# A nanobody against a C-deglycosylation enzyme, mutation by mutation

A proline sits in a helix on the target's surface, its nonpolar ring next to a glutamate. What should a binder put against such a site? The target is the beta subunit of a C-deglycosylation enzyme from Sphingomonadaceae, and the binder is a nanobody. All structures and binding outcomes here are computed, and none has been measured.

Target sequence: MLPAETVIGQSGLVRVDGEIRLGVRLPWYRSLPLSTVFVEALSIDGDPVDPEAITFLYGGDRWTLAELADQTNRFWFVLDEAFLAISHPQLDVGESHVVALTISIFPPYIPGMKRANPQSEALVVHERMAA

Starting nanobody: EVQLVESGGGVVQPGGSLRLSCAASGFKLILYIMYWYRQAAGIERELIATIIGNRFPDYVDSVKGRFTISRDNSENTMYLQMNSLRAEDTGLYYCARSTAWNPDPLYWGQGTLVTVSS

This is the structural model for those sequences.
Amino acid sequence: MLPAETVIGQSGLVRVDGEIRLGVRLPWYRSLPLSTVFVEALSIDGDPVDPEAITFLYGGDRWTLAELADQTNRFWFVLDEAFLAISHPQLDVGESHVVALTISIFPPYIPGMKRANPQSEALVVHERMAA
Amino acid sequence: EVQLVESGGGVVQPGGSLRLSCAASGFKLILYIMYWYRQAAGIERELIATIIGNRFPDYVDSVKGRFTISRDNSENTMYLQMNSLRAEDTGLYYCARSTAWNPDPLYWGQGTLVTVSS
């Protein structure tokens, strides 16, 4: 069981059909609309990943991070793993990288609340077969 | 290149209004935490408003109810609507952007001067 405030999912860093993906989880105890989730920071080995290089993958859908703000009716359920697909940098299978991720949430039923959830892990890139 | 350019400052009477603009280039505003700061003569810069994405603006108590932060993503511009201005609001107003992994502002505009003359 991952602690409720963790944001790095159990899949860790994976490569799927040449695409680097980081497993992520909602750091909250209730499901939230995607529009209330903000990827505040992502770095690999201390180097920030360009937010425009990141695509959010969930439930068979893909959104840029900018598009998440419009997803007021699409919920991220608390037990579902989602993924951040990273178009650059490219990472090789078997390499270990320090990944630092902060996901902030804004539960809509608690006005004015922002909860930042930082996490840093050393992760090895694993190959994963599509489907 | 990241650039922030403030405009809209000027001289107003107490009780008046101004709208400040912060034009951003080199990045998309909606992806970052954005700030408004102000600085009066002889004082350290004071954070006055924060906006994250297009959500949850937050304000210091001295400006709550009088100032409104907003953004226009199609123009990549952030605004500060300042109403019911007071003499203590006089100062240089700066917009700022966080880094992707450091919550403190790293990129600053040049500032725009607001003078509230009694």

Numbering runs sequentially along each chain, without an antibody scheme. Initially, the nanobody's CDR1 loop covers that proline, Pro51, along with target Glu52, Leu65 and Ala66. CDR2 meets target Phe38 and Phe106, and CDR3 reaches target Pro48. Each step mutates the best design so far, called the reference, and is compared with it.

## Step 1: Ile52Val

What happens when this CDR2 side chain loses a carbon?

Result: The variant is a better predicted binder and becomes the reference. Valine rests against target Phe38, Phe106 and Lys114, just as isoleucine does, while binder Trp101 loses touch with target Gly46. The smaller side chain seems sufficient, though the contacts do not explain the gain.

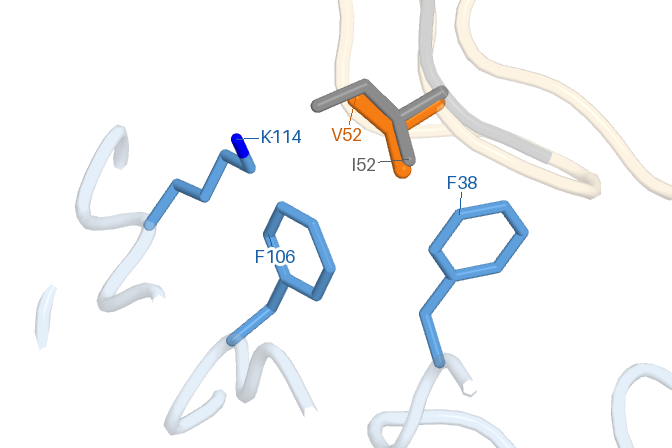
Ile52Val, with the old side chain in gray, the new in orange, and target Phe38, Phe106 and Lys114 in blue. In every panel, a dashed line is a polar contact in that particular model; the text counts only contacts that most of the models share.

## Step 2: Ala100Phe

How does CDR3 respond to an aromatic ring in place of a methyl group?

Result: The mutation is computed to be highly favorable and is kept. Alanine touches only target Ala41. Phenylalanine also reaches Val39, Glu40, Leu42, Val49, Pro51 and Ile54, and its backbone hydrogen-bonds to that of Leu42. The ring probably fills a largely hydrophobic pocket that alanine leaves empty.

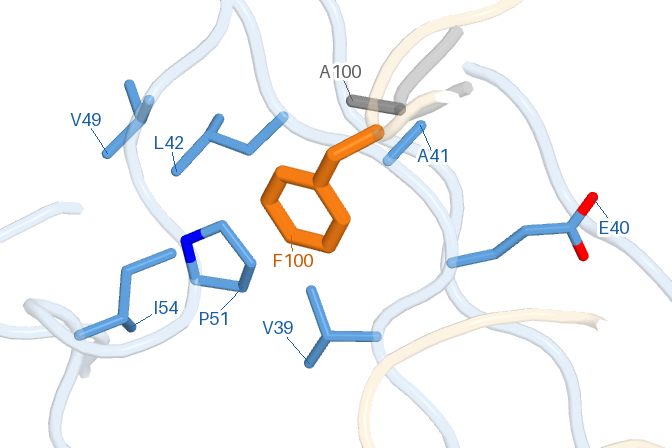
Ala100Phe among target Val39, Ala41, Leu42, Val49, Pro51 and Ile54.

## Step 3: Ile30Leu + Leu31Val + Ile33Leu

Are the aliphatic residues of CDR1 interchangeable?

Result: This variant is far less likely to bind, by the model, and is dropped. In the reference, Ile30 contacts target Ala66 and Ala69, Leu31 covers the Pro51 patch, and Ile33 meets target Phe38 and Glu40. The variant cannot be placed reliably. Side-chain shape may matter here, but no single mutation can be blamed.

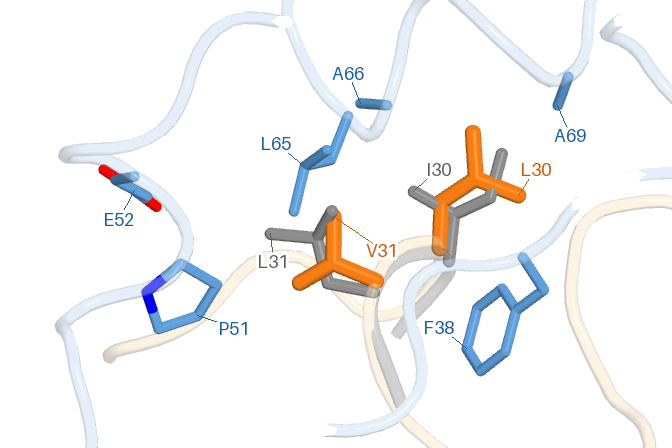
Leu31Val and Ile30Leu with target Pro51, Glu52, Leu65, Ala66 and Ala69.

## Step 4: Phe56Tyr

What does a hydroxyl on this CDR2 ring do?

Result: It is expected to hurt, so the reference stands. Both rings lie against target Phe106, and tyrosine adds a hydrogen bond to the backbone of target Ser35. That bond may not repay the cost of taking the hydroxyl out of water.

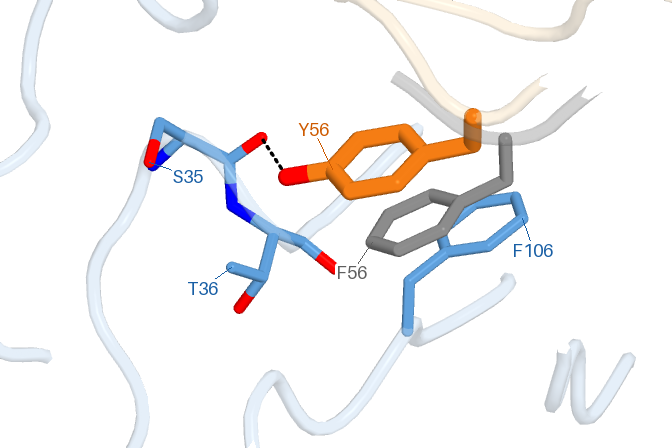
Phe56Tyr beside target Ser35, Thr36 and Phe106.

## Step 5: Trp101Pro

Can proline stand in for tryptophan in CDR3?

Result: The variant is a poorer predicted binder and is set aside. Either residue touches target Pro48, so the contacts offer little explanation. Proline restricts the backbone and lacks an amide hydrogen, which might disturb the loop beside binder Phe100.

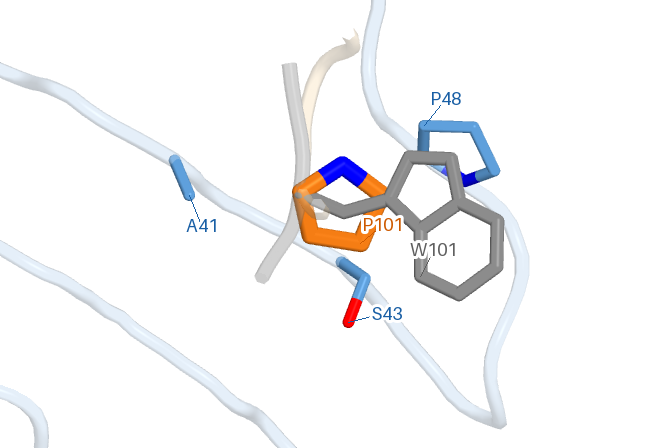
Trp101Pro near target Ala41, Ser43 and Pro48.

## Step 6: Phe27Leu + Phe56Tyr + Phe100His

Suppose each CDR has a phenylalanine replaced: what follows?

Result: The combination is predicted to be very harmful and is discarded. Position 27 loses its faint contact with target Glu52, while Tyr56 stays on target Phe106 and hydrogen-bonds to its backbone. His100 only grazes target Glu40, Ala41 and Pro48. The vacated pocket is a plausible cause, although this step does not isolate it.

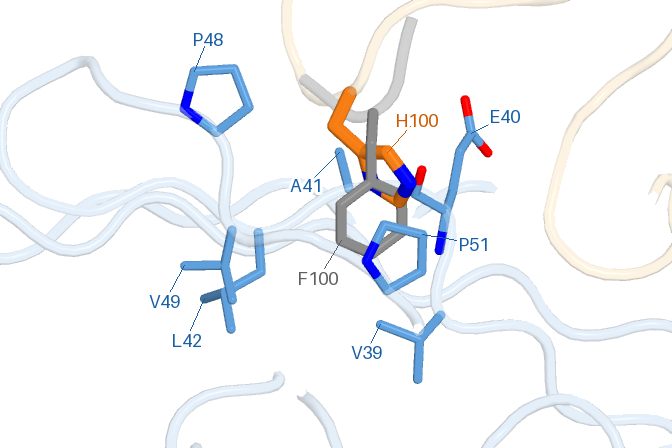
Phe100His with target Val39, Glu40, Ala41, Leu42 and Pro48.

## Step 7: Leu31Phe

Would an aromatic ring suit the helical patch under CDR1?

Result: The mutation is computed to be strongly unfavorable, and leucine stays. Phenylalanine meets the same target residues, Pro51, Glu52, Leu65 and Ala66, but binder Ile30 loses target Ala69. The loop may be nudged, yet that hardly explains so large a drop.

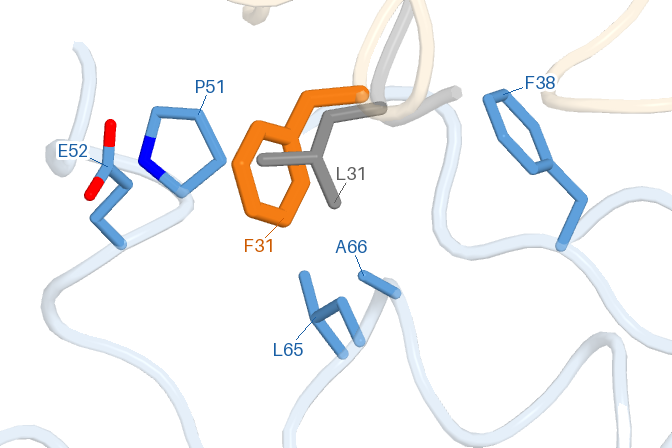
Leu31Phe against target Pro51, Glu52, Leu65 and Ala66.

## Step 8: Lys28Tyr + Arg55His + Phe100Asn

What if two basic side chains become rings, and a ring becomes an amide?

Result: We get a much poorer predicted binder, and keep the reference. Tyr28 retains lysine's contact with target Glu52 and adds a hydrogen bond from its own backbone. His55 settles against target Thr36 and Phe106, whereas arginine only skims the surface. Asn100, however, contacts just Ala41 and Pro48 of the target, and the new contacts probably cannot offset the lost hydrophobic burial.

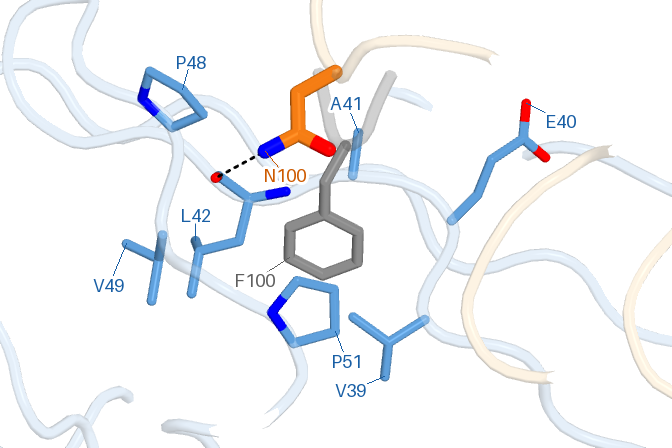
Phe100Asn with target Ala41, Leu42, Pro48 and Val49.

## Step 9: Phe56Tyr + Phe100Ser + Asn102Thr

How do three hydroxyl-bearing residues fare together?

Result: They are expected to hurt badly and are not kept. Position 56 remains on target Phe106, but Thr102 gives up asparagine's light contacts with target Ala41, Thr102 and Pro118. Small, polar Ser100 merely brushes the pocket that phenylalanine fills, which is likely the heaviest cost.

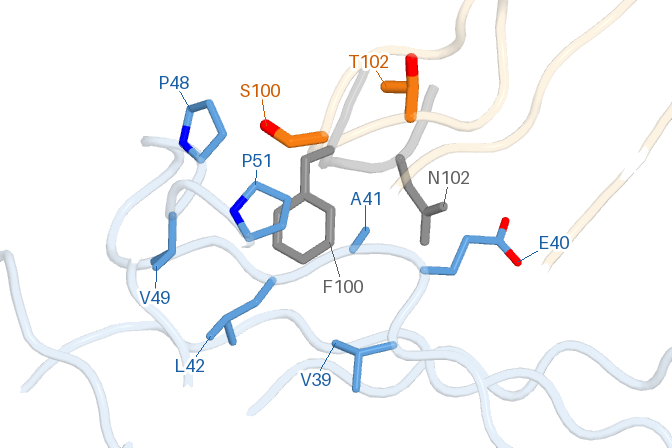
Phe100Ser and Asn102Thr near target Glu40, Ala41, Leu42, Pro48 and Val49.

## Step 10: Leu31Tyr + Phe56Arg + Phe100Gly

What comes of adding a ring to CDR1 while removing rings from CDR2 and CDR3?

Result: By the model, this variant is less likely to bind, and the reference holds. The nanobody shifts on the target. Tyr31 keeps leucine's partners, but Arg56 leaves target Phe106, which binder Arg55 takes over. Gly100 trades the pocket for a backbone hydrogen bond to target Thr102. Target Glu40 gains a hydrogen bond from binder Ser98, but also a nearby negative charge from binder Asp104. The rearrangement may partly compensate for the lost packing.

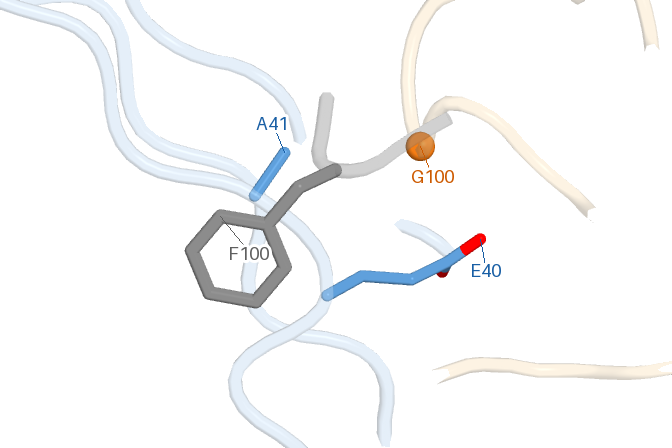
Phe100Gly near target Glu40 and Ala41, with the old binder laid onto the new pose.

## Step 11: Gly53Asn

Is there room for a side chain at this CDR2 glycine?

Result: The mutation is predicted to be helpful and joins the reference. Glycine scarcely reaches target Phe38, whereas asparagine sits against target Ala69. Extending CDR2 to that helix may account for the gain.

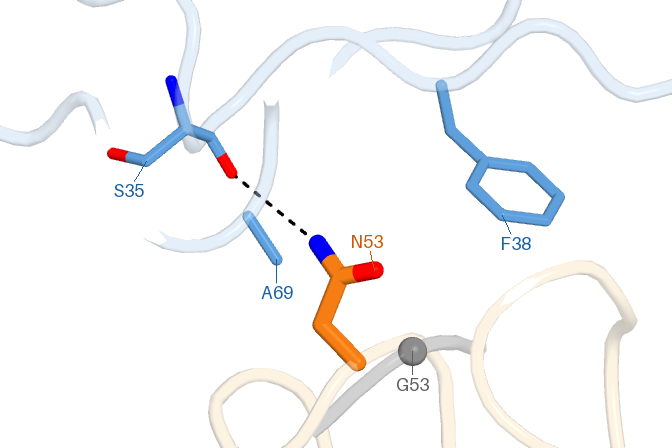
Gly53Asn with target Ser35, Phe38 and Ala69.

## Step 12: Lys28Ser + Leu31Tyr + Phe100Ser

What does tyrosine at 31 do in the company of two serines?

Result: The set is computed to be very unfavorable and is dropped. Ser28 forfeits the salt bridge that lysine makes to target Glu52 in the current reference. Tyr31 covers the same patch as leucine, binder Ile30 loses target Ala69, and Ser100 reaches only target Pro48. Lost charge pairing and lost burial could both contribute.

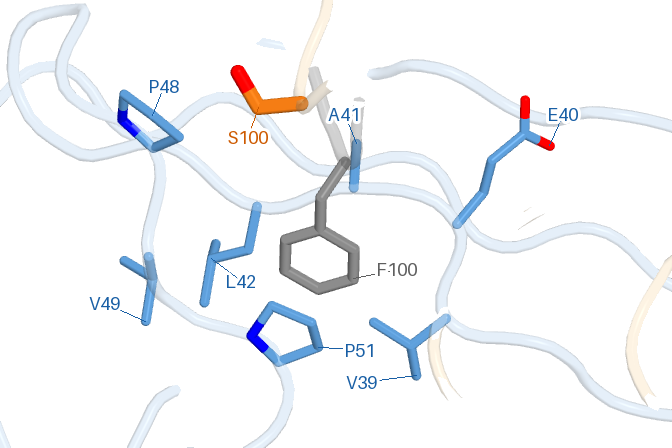
Phe100Ser with target Val39, Leu42, Pro48, Val49 and Pro51.

## Step 13: Leu31Trp + Arg55Ser + Phe100Val

Can bulk move from positions 55 and 100 to position 31?

Result: Binding becomes far less likely, by the model, so the reference is unchanged. No dependable arrangement of the complex emerges. Arg55 has only glancing contacts to lose, so the likelier causes are the changes to well-packed Leu31 and Phe100.

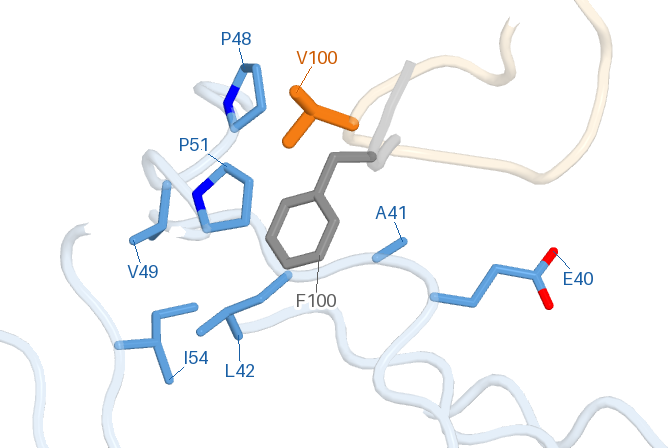
Phe100Val, with the variant laid onto the earlier design's pose, near target Leu42, Val49, Pro51 and Ile54.

## Step 14: Leu31His + Asn53Leu + Phe100His

How does the site receive two histidines and a leucine?

Result: The variant is a far poorer predicted binder and is not pursued. His31 stays on leucine's patch and hydrogen-bonds to target Glu52, but binder Tyr32 loses target Pro51. Position 53 switches from target Ala69 to Phe38. His100 again makes only marginal contacts, suggesting that a polar ring cannot do phenylalanine's job.

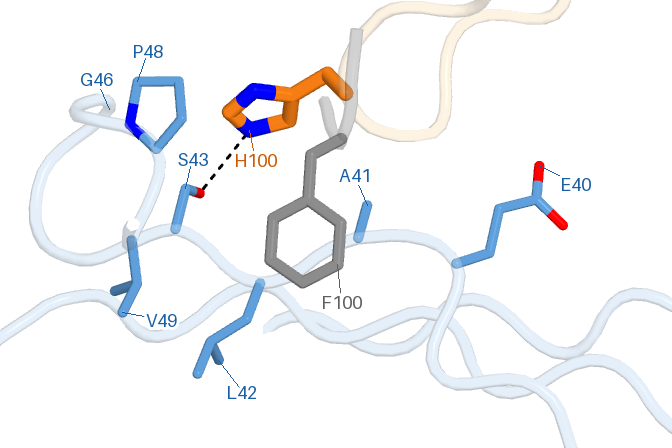
Phe100His beside target Glu40, Ala41, Leu42, Pro48 and Val49.

## Step 15: Leu31Val + Tyr32Phe + Phe100Val

What if every incoming side chain is hydrophobic?

Result: These mutations are predicted to be severely harmful, and none is retained. All three original residues touch target Pro51, while the variant has no trustworthy placement. Valine may be too short at 31 or 100, but neither substitution is tested alone.

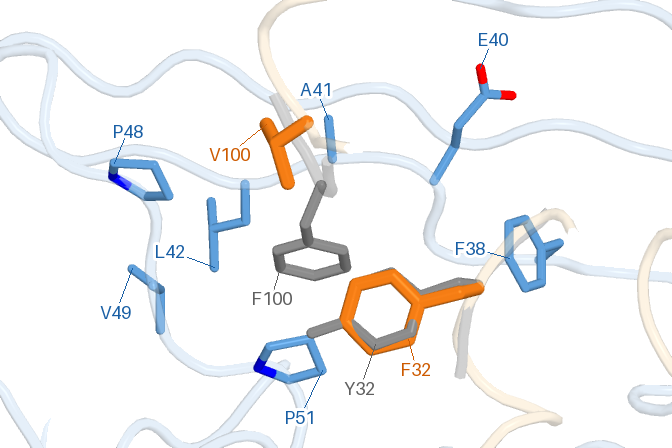
Phe100Val and Tyr32Phe with target Phe38, Leu42, Val49 and Pro51.

## Step 16: Phe100Trp

Does the pocket take a larger aromatic?

Result: Tryptophan is expected to hurt greatly, so phenylalanine stays. It keeps much of the packing, adds target Pro48 and hydrogen-bonds to the backbones of target Leu42 and Val49. However, it loses phenylalanine's packing against Leu42, Val49 and Ile54. The larger ring system probably fits the pocket less snugly.

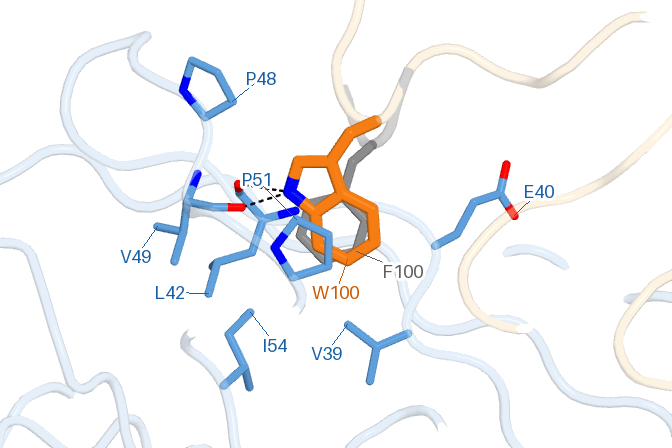
Phe100Trp among target Val39, Leu42, Pro48, Val49 and Ile54.

## Step 17: Leu31Tyr + Phe56Tyr + Trp101Leu

What happens when two tyrosines arrive together with a leucine in CDR3?

Result: The variant is a better predicted binder and becomes the reference. Tyr31 keeps leucine's partners. Tyr56 holds target Phe106, gives up Thr36 and hydrogen-bonds to the Ser35 backbone. Leu101 rests on target Pro48, whereas tryptophan by now only brushes the surface. Binder Asn102 gains a hydrogen bond to target Thr102, while binder Ile30 and Phe100 lose target Ala69 and Leu65, respectively.

A better-seated CDR3 could explain the gain, but the credit belongs to the set. Phe56Tyr alone is computed to be unfavorable in step 4, so here it may be either helped by its context or outweighed.

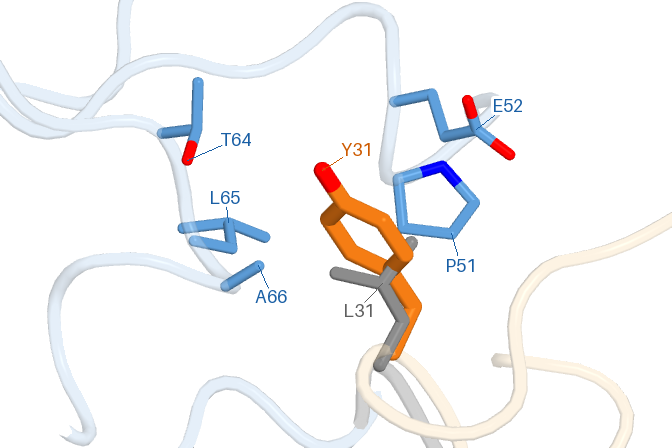
Leu31Tyr against target Pro51, Glu52, Thr64, Leu65 and Ala66.

## The final design

The best design comes from step 17 and carries Leu31Tyr + Ile52Val + Gly53Asn + Phe56Tyr + Ala100Phe + Trp101Leu. It is a far better predicted binder than the start, with a confidently modelled interface.

Final nanobody: EVQLVESGGGVVQPGGSLRLSCAASGFKLIYYIMYWYRQAAGIERELIATIVNNRYPDYVDSVKGRFTISRDNSENTMYLQMNSLRAEDTGLYYCARSTFLNPDPLYWGQGTLVTVSS

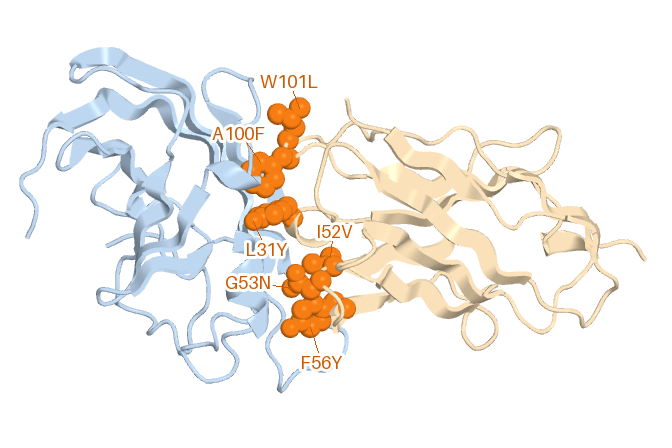
The final complex, with the target pale blue, the binder pale orange and side chains that differ from the start as orange spheres.

## What does this target want from a binder?

Above all, the predictions favor phenylalanine at binder position 100, in the pocket lined by target Val39, Leu42, Val49, Pro51 and Ile54. Alanine and tryptophan are each much poorer there, and every combination that removes the phenylalanine loses ground.

In CDR1, they favor covering target Pro51, Glu52, Leu65 and Ala66 with leucine at 31, or with tyrosine as part of the final combination. Phenylalanine fares poorly there, for reasons the contacts leave open. Binder Lys28, Ile30, Tyr32 and Ile33 supply the surrounding contacts.

In CDR2, the predictions favor valine at 52 against target Phe38 and Phe106, and asparagine at 53, although its contact with target Ala69 does not persist. Every reference also keeps an aromatic ring at 56 on target Phe106. At binder position 101, leucine suits target Pro48 in the final combination, whereas proline is disfavored.

The trade to avoid, by these predictions, is giving up close hydrophobic packing for polar contacts: several variants gain a hydrogen bond and still fall behind.